Nanobody substitutions against a stress-response A/B barrel protein

The target is a stress-response A/B barrel domain-containing protein from Bacillota.

Target sequence: MKHIVLIKLKERTEENQSAVAGILKKMNVLTIPYVHSFYVGEDFLNSDRSYDVLLEVDLDKNDLEKYASNPFHLMIKKEFAPYMDHSVTIDVD

Starting nanobody, numbered sequentially rather than by an antibody scheme: QVQLVESGGGLVQAGGSLRLSCAASGSLSKTGITGWYRQAPGKQRELVAAITYRGNTAYADSVKGRFTLSRDNAKNTVYLQMNSLKPEDTAVYYCNVFDDGDYWGQGTQVTVSS

Predicted starting complex, target first:
């Protein structure tokens, strides 16, 4: 399944967008063993309807709670929280 | 380009304490993460603790409550305080920095005798 997060920044700048994307990309090297892949994207359009950073997590549906409570995942969320205004999520097969 | 120098390993009895240091040359970016990994003989290297640029920390369940990370930004050094050590903590401990590249120290041996 895919767990997809769209992040809206408090201040949309190239520096802030790149910082959050860079922080999120560390998820790949933290070796969360039951996650199949991470994808991080930076929005380029910056329209009135745009969000600023995309996170896509590919994992088994049964591992979602383990992912949500993983201490290294939570550390990453704390690290970028000062940049974040809000986020929205979707979970799909 | 980052070079990492680890220190503080050694031999200690169970229940004892050690403090590991990881000194980095150069500056880390705002996205850099410093981790402590360990590898026991015949086992895979495992992440035991990590600290972010902003000082957020996380610990593997096996060391939570016993190990504490701290950072001295002026010295560009990360410390791992290891308390209540157990024989199962015996391993080579590696400092890792993931930033614009993946950087590893040479490792420091920690041996906990029963």
């Amino acid at each position: 399944m895919k767990h997809i997060v769209l992040i809206k920044l408090k201040e949309r700048t190239e520096e802030n967008q790149s910082a959050v994307a860079g922080i999120l990309k560390k998820m790949n090297v933290l070796t969360i063993p039951y996650v199949h892949s991470f994808y991080v994207g930076e929005d380029f359009l910056n329209s009135d309807r745009s969000y600023d950073v995309l996170l896509e997590v590919d994992l088994d549906k049964n591992d979602l709670e383990k992912y949500a409570s993983n201490p290294f995942h939570l550390m990453i969320k704390k690290e970028f929280a000062p940049y974040m205004d809000h986020s929205v999520t979707i979970d799909v097969d | 380009q980052v070079q990492l120098v680890e220190s503080g390993g050694g031999l200690v009895q169970a229940g004892g304490s050690l403090r590991l240091s990881c000194a980095a040359s150069g500056s880390l970016s705002k996205t850099g993460i410093t981790g402590w990994y360990r590898q026991a003989p015949g086992k895979q290297r495992e992440l035991v603790a990590a600290i972010t640029y902003r000082g957020n920390t996380a610990y593997a369940d096996s060391v939570k409550g016993r190990f504490t990370l701290s950072r001295d930004n002026a010295k560009n050094t990360v410390y791992l305080q290891m308390n209540s050590l157990k024989p199962e903590d015996t391993a080579v401990y590696y400092c890792n920095v993931f930033d614009d590249g993946d950087y590893w120290g040479q490792g420091t041996q920690v041996t906990v005798s029963s």

All structures and binding changes described here are computer predictions, not laboratory measurements.

1. What does Y53F/N56F, in the binder's CDR2, do to the starting design? Result: Predicted binding is improved, and this variant becomes the current lead. Position 53 only grazes target E79 with either ring. F56 gives up asparagine's hydrogen bond to E79 but packs against both K78 and E79, whose long side chains offer carbon surface to an aromatic ring. Binder R54 also gains a hydrogen bond to the E79 backbone. Either substitution could be responsible.

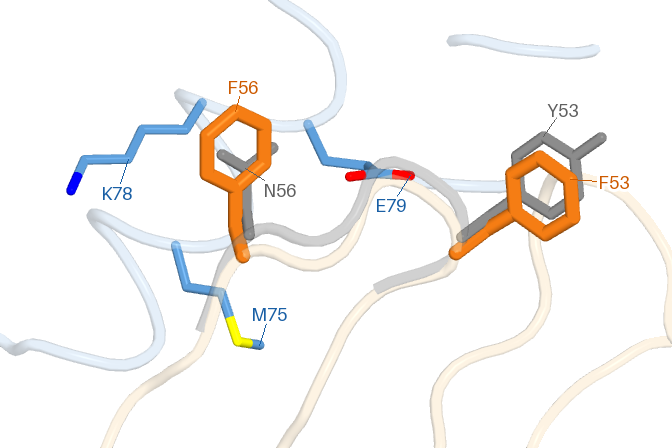
Y53F/N56F beside target M75, K78 and E79, with old side chains in gray, new ones in orange and target residues in blue. Throughout, dashed lines are the polar contacts of just the one model drawn; only those that persist from model to model count as bonds in the text.

2. What happens with R54L, which puts a hydrophobic side chain in CDR2? Result: Predicted binding is reduced. Leucine still packs on target E79 and bonds to it through its own backbone, but loses the hydrogen bond to the E79 backbone and the packing on P82. Arginine's reach and hydrogen-bond donors probably suit this helix better.

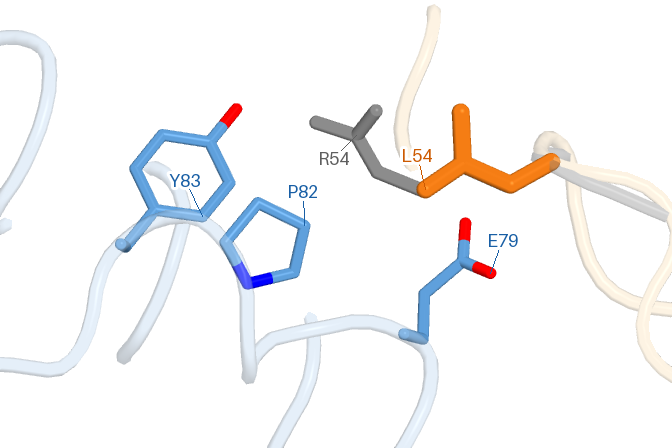
R54L with target E79, P82 and Y83.

3. How does the binder respond to K30R/F98L, in CDR1 and CDR3? Result: The pair improves predicted binding and is carried forward. R30 brushes target Y83 as well as E79, while L98 keeps phenylalanine's contact with K26 and loses V29. Elsewhere, binder I33 gains packing on target F72 and M75, the backbone of binder F53 bonds to E79, and binder A58 leaves F72. The benefit may come from this resettling, since the substituted residues add little contact themselves.

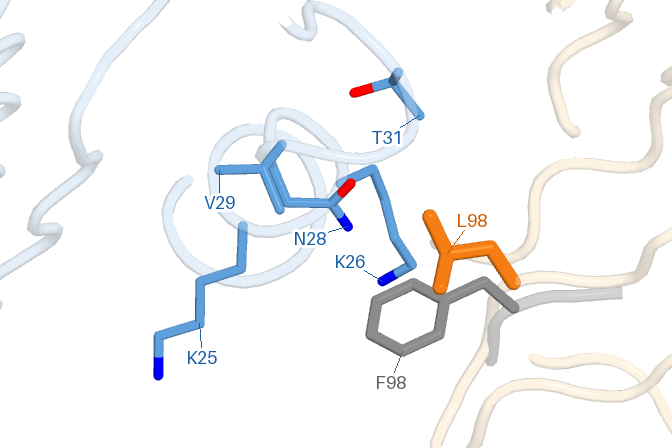
F98L with target K25, K26, N28, V29 and T31.

4. What comes of T31Y/F56W, which enlarges a side chain in both CDR1 and CDR2? Result: Predicted binding is greatly reduced. Binder T31 packs on target A19, G22 and I23 and makes two hydrogen bonds to K26, one through its own backbone. Tyrosine loses both bonds and the G22 contact, although the backbone of binder D99 picks up a bond to K26. W56 still packs on K78 and E79, so position 31 is the likelier cause.

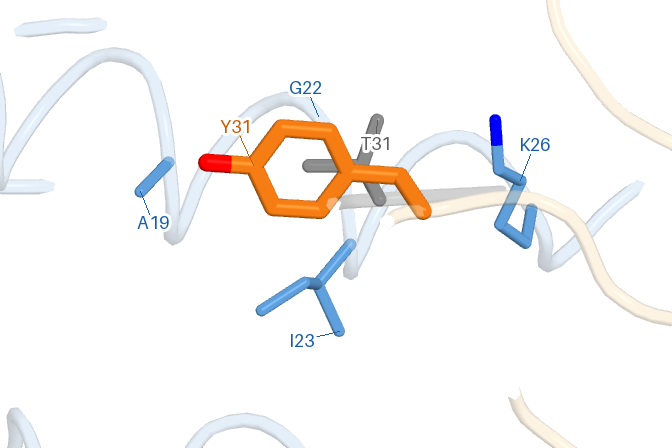
T31Y with target A19, G22, I23 and K26.

5. How does R54K/T57M fare in CDR2? Result: There is a large reduction in predicted binding. In the current lead, R54 makes two hydrogen bonds to target E79 and one to Y83, and packs on E79 and P82. Lysine keeps only the E79 packing, and binder T31 loses its packing on A19, G22 and I23. Position 57 hardly meets target M75 before or after. Positive charge alone seems a poor replacement for arginine's broad guanidinium group.

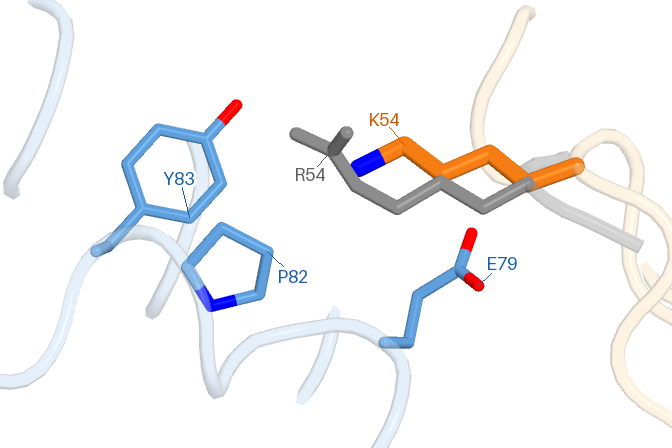
R54K with target E79, P82 and Y83.

6. What about the neighbouring CDR2 substitutions R54N/G55A? Result: This variant reduces predicted binding. Asparagine packs on and hydrogen-bonds to target E79, but no longer reaches P82 or Y83. A55 loses glycine's faint contact with E79, and the backbone bond from binder F53 to E79 disappears. The shorter side chain at 54 may be responsible, or alanine may restrict the loop's shape.

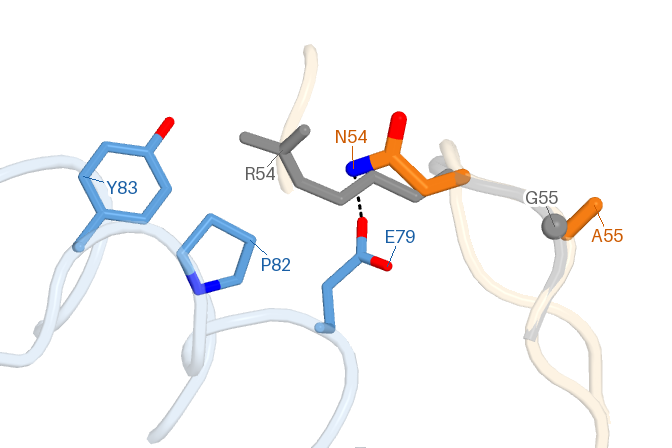
R54N/G55A with target E79, P82 and Y83.

7. What follows from A50M/T52F, two larger hydrophobic residues in CDR2? Result: Predicted binding is sharply reduced, and no reliable bound arrangement emerges. In the current lead, A50 lies against target F72 and M75, while T52 packs on M75 and E79 and hydrogen-bonds to E79. Phenylalanine's side chain cannot supply that bond, and added bulk at either position could crowd the helix.

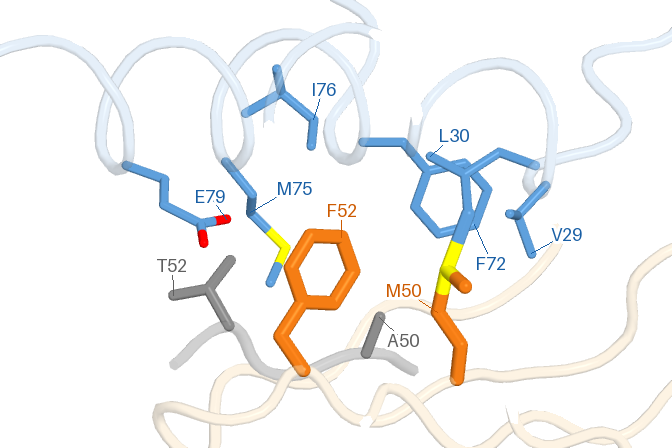
A50M/T52F with target V29, L30, F72, M75, I76 and E79.

8. What is the effect of T31I/T57P, in CDR1 and CDR2? Result: Again, predicted binding is greatly reduced. Isoleucine, branched like threonine but lacking a hydroxyl, preserves the packing on target A19, G22 and I23 and loses both bonds to K26. Together with variant 4, this suggests those bonds matter. Proline remains at the fringe of target M75 but could distort CDR2. Binder I33 also loses target F72, and binder F53 loses its backbone bond to E79.

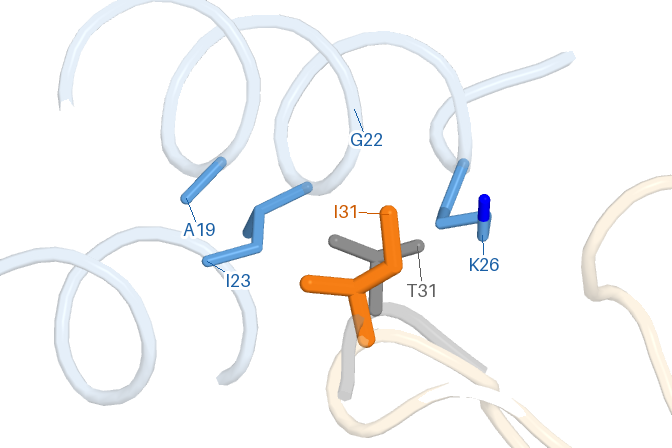
T31I with target A19, G22, I23 and K26.

9. What does A58M do on its own in CDR2? Result: Predicted binding is improved, making this the current lead. Alanine touches target P71 and M75, and methionine keeps both while adding F72. Its long, flexible, nonpolar side chain probably covers this hydrophobic patch more fully. With no second substitution, the gain belongs to M58.

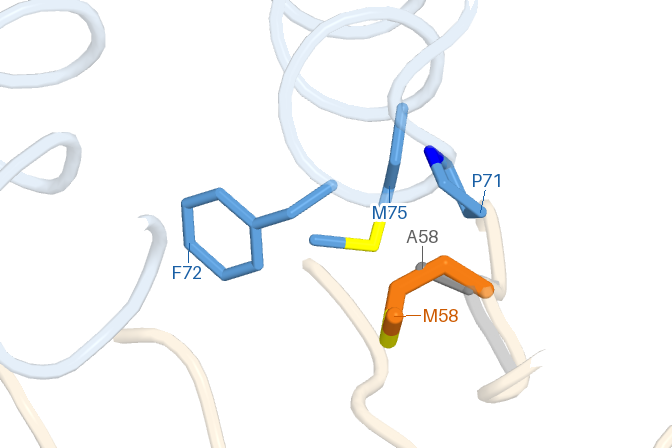
A58M with target P71, F72 and M75.

10. How does the CDR2 combination A50M/R54H compare? Result: It leaves predicted binding much reduced. M50 touches target F72 and M75 as alanine does, and H54 hydrogen-bonds to E79 but loses P82. In the binder's framework, Y37 and W104 lose target L30, and L47 loses F72. The larger residue at 50 may hold the framework away from the target, although its effect cannot be separated from the loss of arginine.

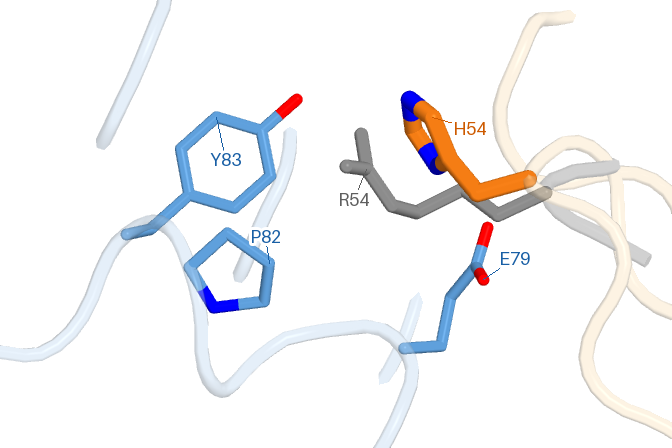
R54H with target E79, P82 and Y83.

11. What happens when T52R/R54I shifts the arginine within CDR2? Result: Predicted binding is heavily reduced, with no dependable placement of the binder. The variant replaces both residues that hydrogen-bond to target E79 in the current lead, and that also pack on M75 and P82. An arginine might pair with glutamate in principle, but position 52 may be too cramped for it, and isoleucine offers no polar side chain at 54.

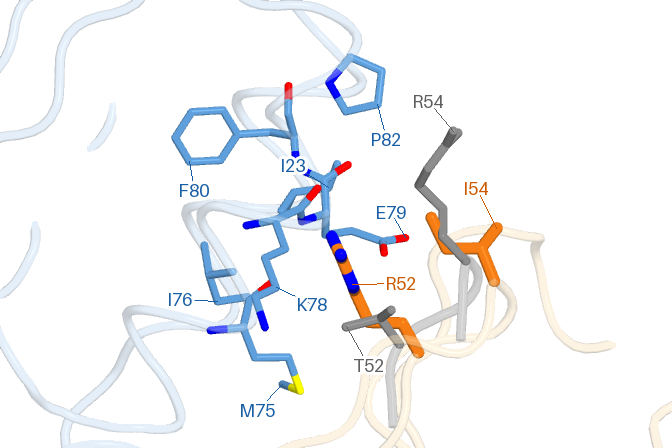
T52R/R54I laid onto the current lead's pose, with target M75, I76, K78, E79 and P82.

12. What if F53Y/M58A restores two starting residues in CDR2? Result: The reversal reduces predicted binding. Y53 makes a backbone hydrogen bond to target E79, where phenylalanine has only a glancing contact. A58 keeps P71 and M75 but loses F72. This mirrors variant 9, so removing methionine is the likelier explanation.

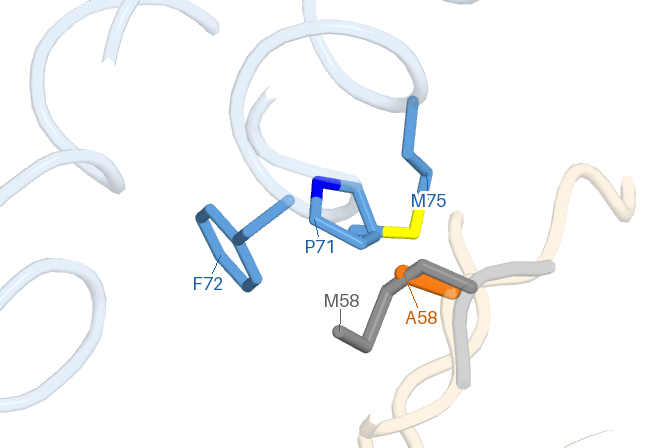
M58A with target P71, F72 and M75.

13. How does the binder take T52N/F56Y, both in CDR2? Result: A large reduction in predicted binding comes with a different pose. N52 now sits on target F72 instead of M75 and E79, and Y56 sits on L30 instead of K78 and E79. Even these modest chemical changes may upset the fit around E79, but the new contacts do not reveal which substitution drives the move.

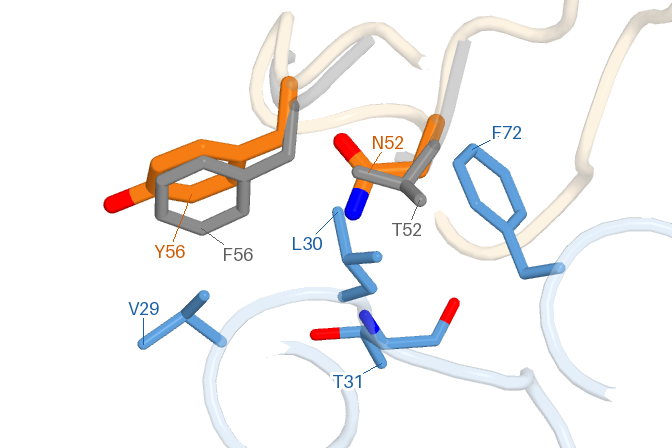
T52N/F56Y with the current lead laid onto the variant's pose, showing target V29, L30, T31 and F72.

14. What does A50E/T57M bring to CDR2? Result: Predicted binding is far lower, and the binder cannot be placed with confidence. Glutamate puts a larger, charged group where alanine meets the nonpolar target residues F72 and M75, and burying a charge is usually costly. Position 57 only skims M75 in the current lead, although M57 appears in variant 5 too and may contribute.

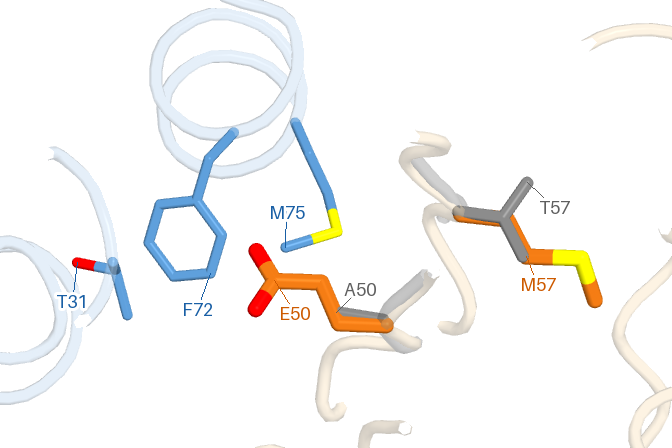
A50E/T57M laid onto the current lead's pose, with target T31, F72 and M75.

15. What is the outcome of A50W/L98D, in CDR2 and CDR3? Result: Predicted binding is severely reduced, with no trustworthy complex to inspect. Tryptophan may be too bulky for alanine's place against target F72 and M75. Aspartate could attract target K26, but it removes the nonpolar side chain that packs on that lysine. Either could account for the loss.

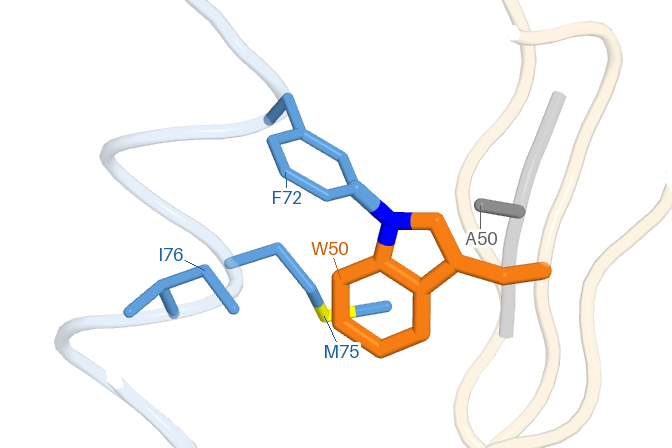
A50W with target F72, M75 and I76.

16. How does A50H/T57I perform in CDR2? Result: This pair also greatly reduces predicted binding and leaves the pose uncertain. Histidine brings a polar ring to alanine's site on target F72 and M75, while isoleucine replaces a threonine at the edge of M75. Methionine, glutamate, tryptophan and histidine at 50 differ in chemistry but all exceed alanine in size, suggesting limited room, though none is tested alone.

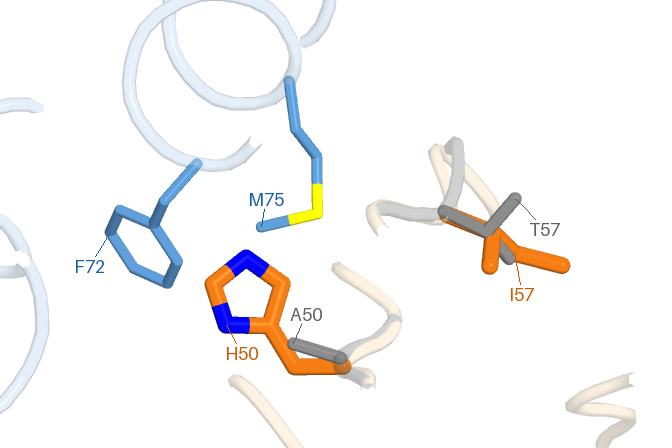
A50H/T57I laid onto the current lead's pose, with target F72 and M75.

17. What does F53H/D102E do across CDR2 and CDR3? Result: Predicted binding is improved, and both substitutions are kept. H53, like phenylalanine, scarcely contacts target E79. Glutamate is one carbon longer than aspartate, which may explain why E102 packs on target L30 where D102 only grazes it. Binder R30 also gains packing on target E15. The two substitutions share the credit.

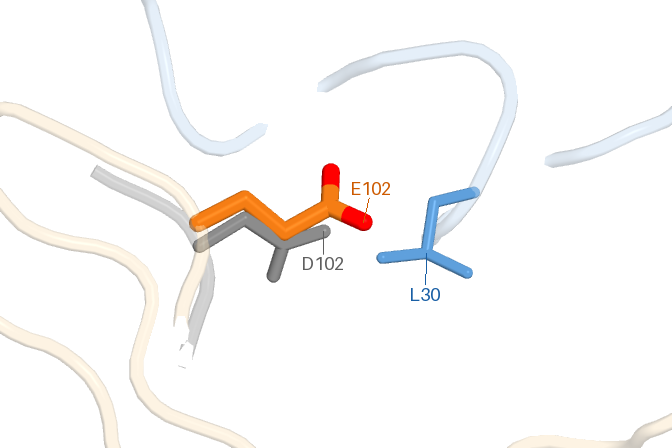
D102E with target L30.

Variant 17 is the best design overall, with a confidently modelled interface and predicted binding greatly improved over the start. It carries K30R/Y53H/N56F/A58M/F98L/D102E.

Final sequence: QVQLVESGGGLVQAGGSLRLSCAASGSLSRTGITGWYRQAPGKQRELVAAITHRGFTMYADSVKGRFTLSRDNAKNTVYLQMNSLKPEDTAVYYCNVLDDGEYWGQGTQVTVSS

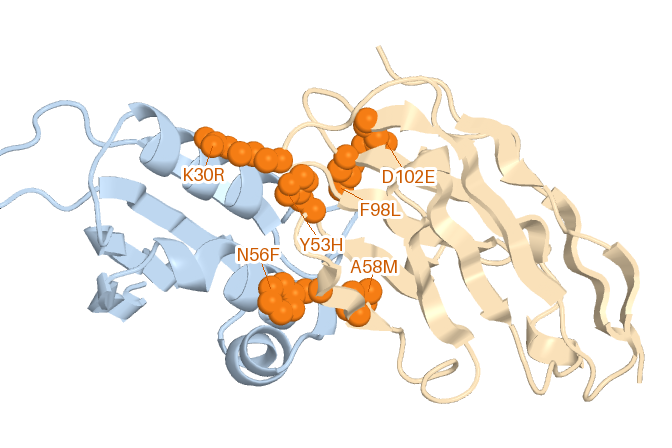
The final complex, with the target in pale blue, the binder in pale orange and side chains that differ from the start as orange spheres.

The predictions favor nonpolar cover for the target's P71, F72 and M75 patch, supplied by binder I33, L47, A50 and M58. Size appears to matter by position: methionine helps at 58, whereas every variant with a larger residue at 50 fares much worse. Around target E79, they favor a small hydroxyl-bearing threonine at binder 52, an arginine at 54 that also reaches P82 and Y83, and phenylalanine at 56 lying across K78 and E79.

At target K26, the predictions favor binder T31, which combines hydrogen bonding with a close fit on A19, G22 and I23, and L98 adds packing on the lysine. In the final model, binder R30 forms a salt bridge with target E15, while binder Y37, E102 and W104 pack on target L30. Binder 53 contacts the target only lightly and accepts several ring types.

The changes to avoid, as far as these predictions show, are bulk or charge at binder 50 and replacement of T31, T52 or R54. Position 57 shows no benefit from substitution. Only R54L and A58M are tested singly, so the other preferences are inferred from paired substitutions and modelled contacts.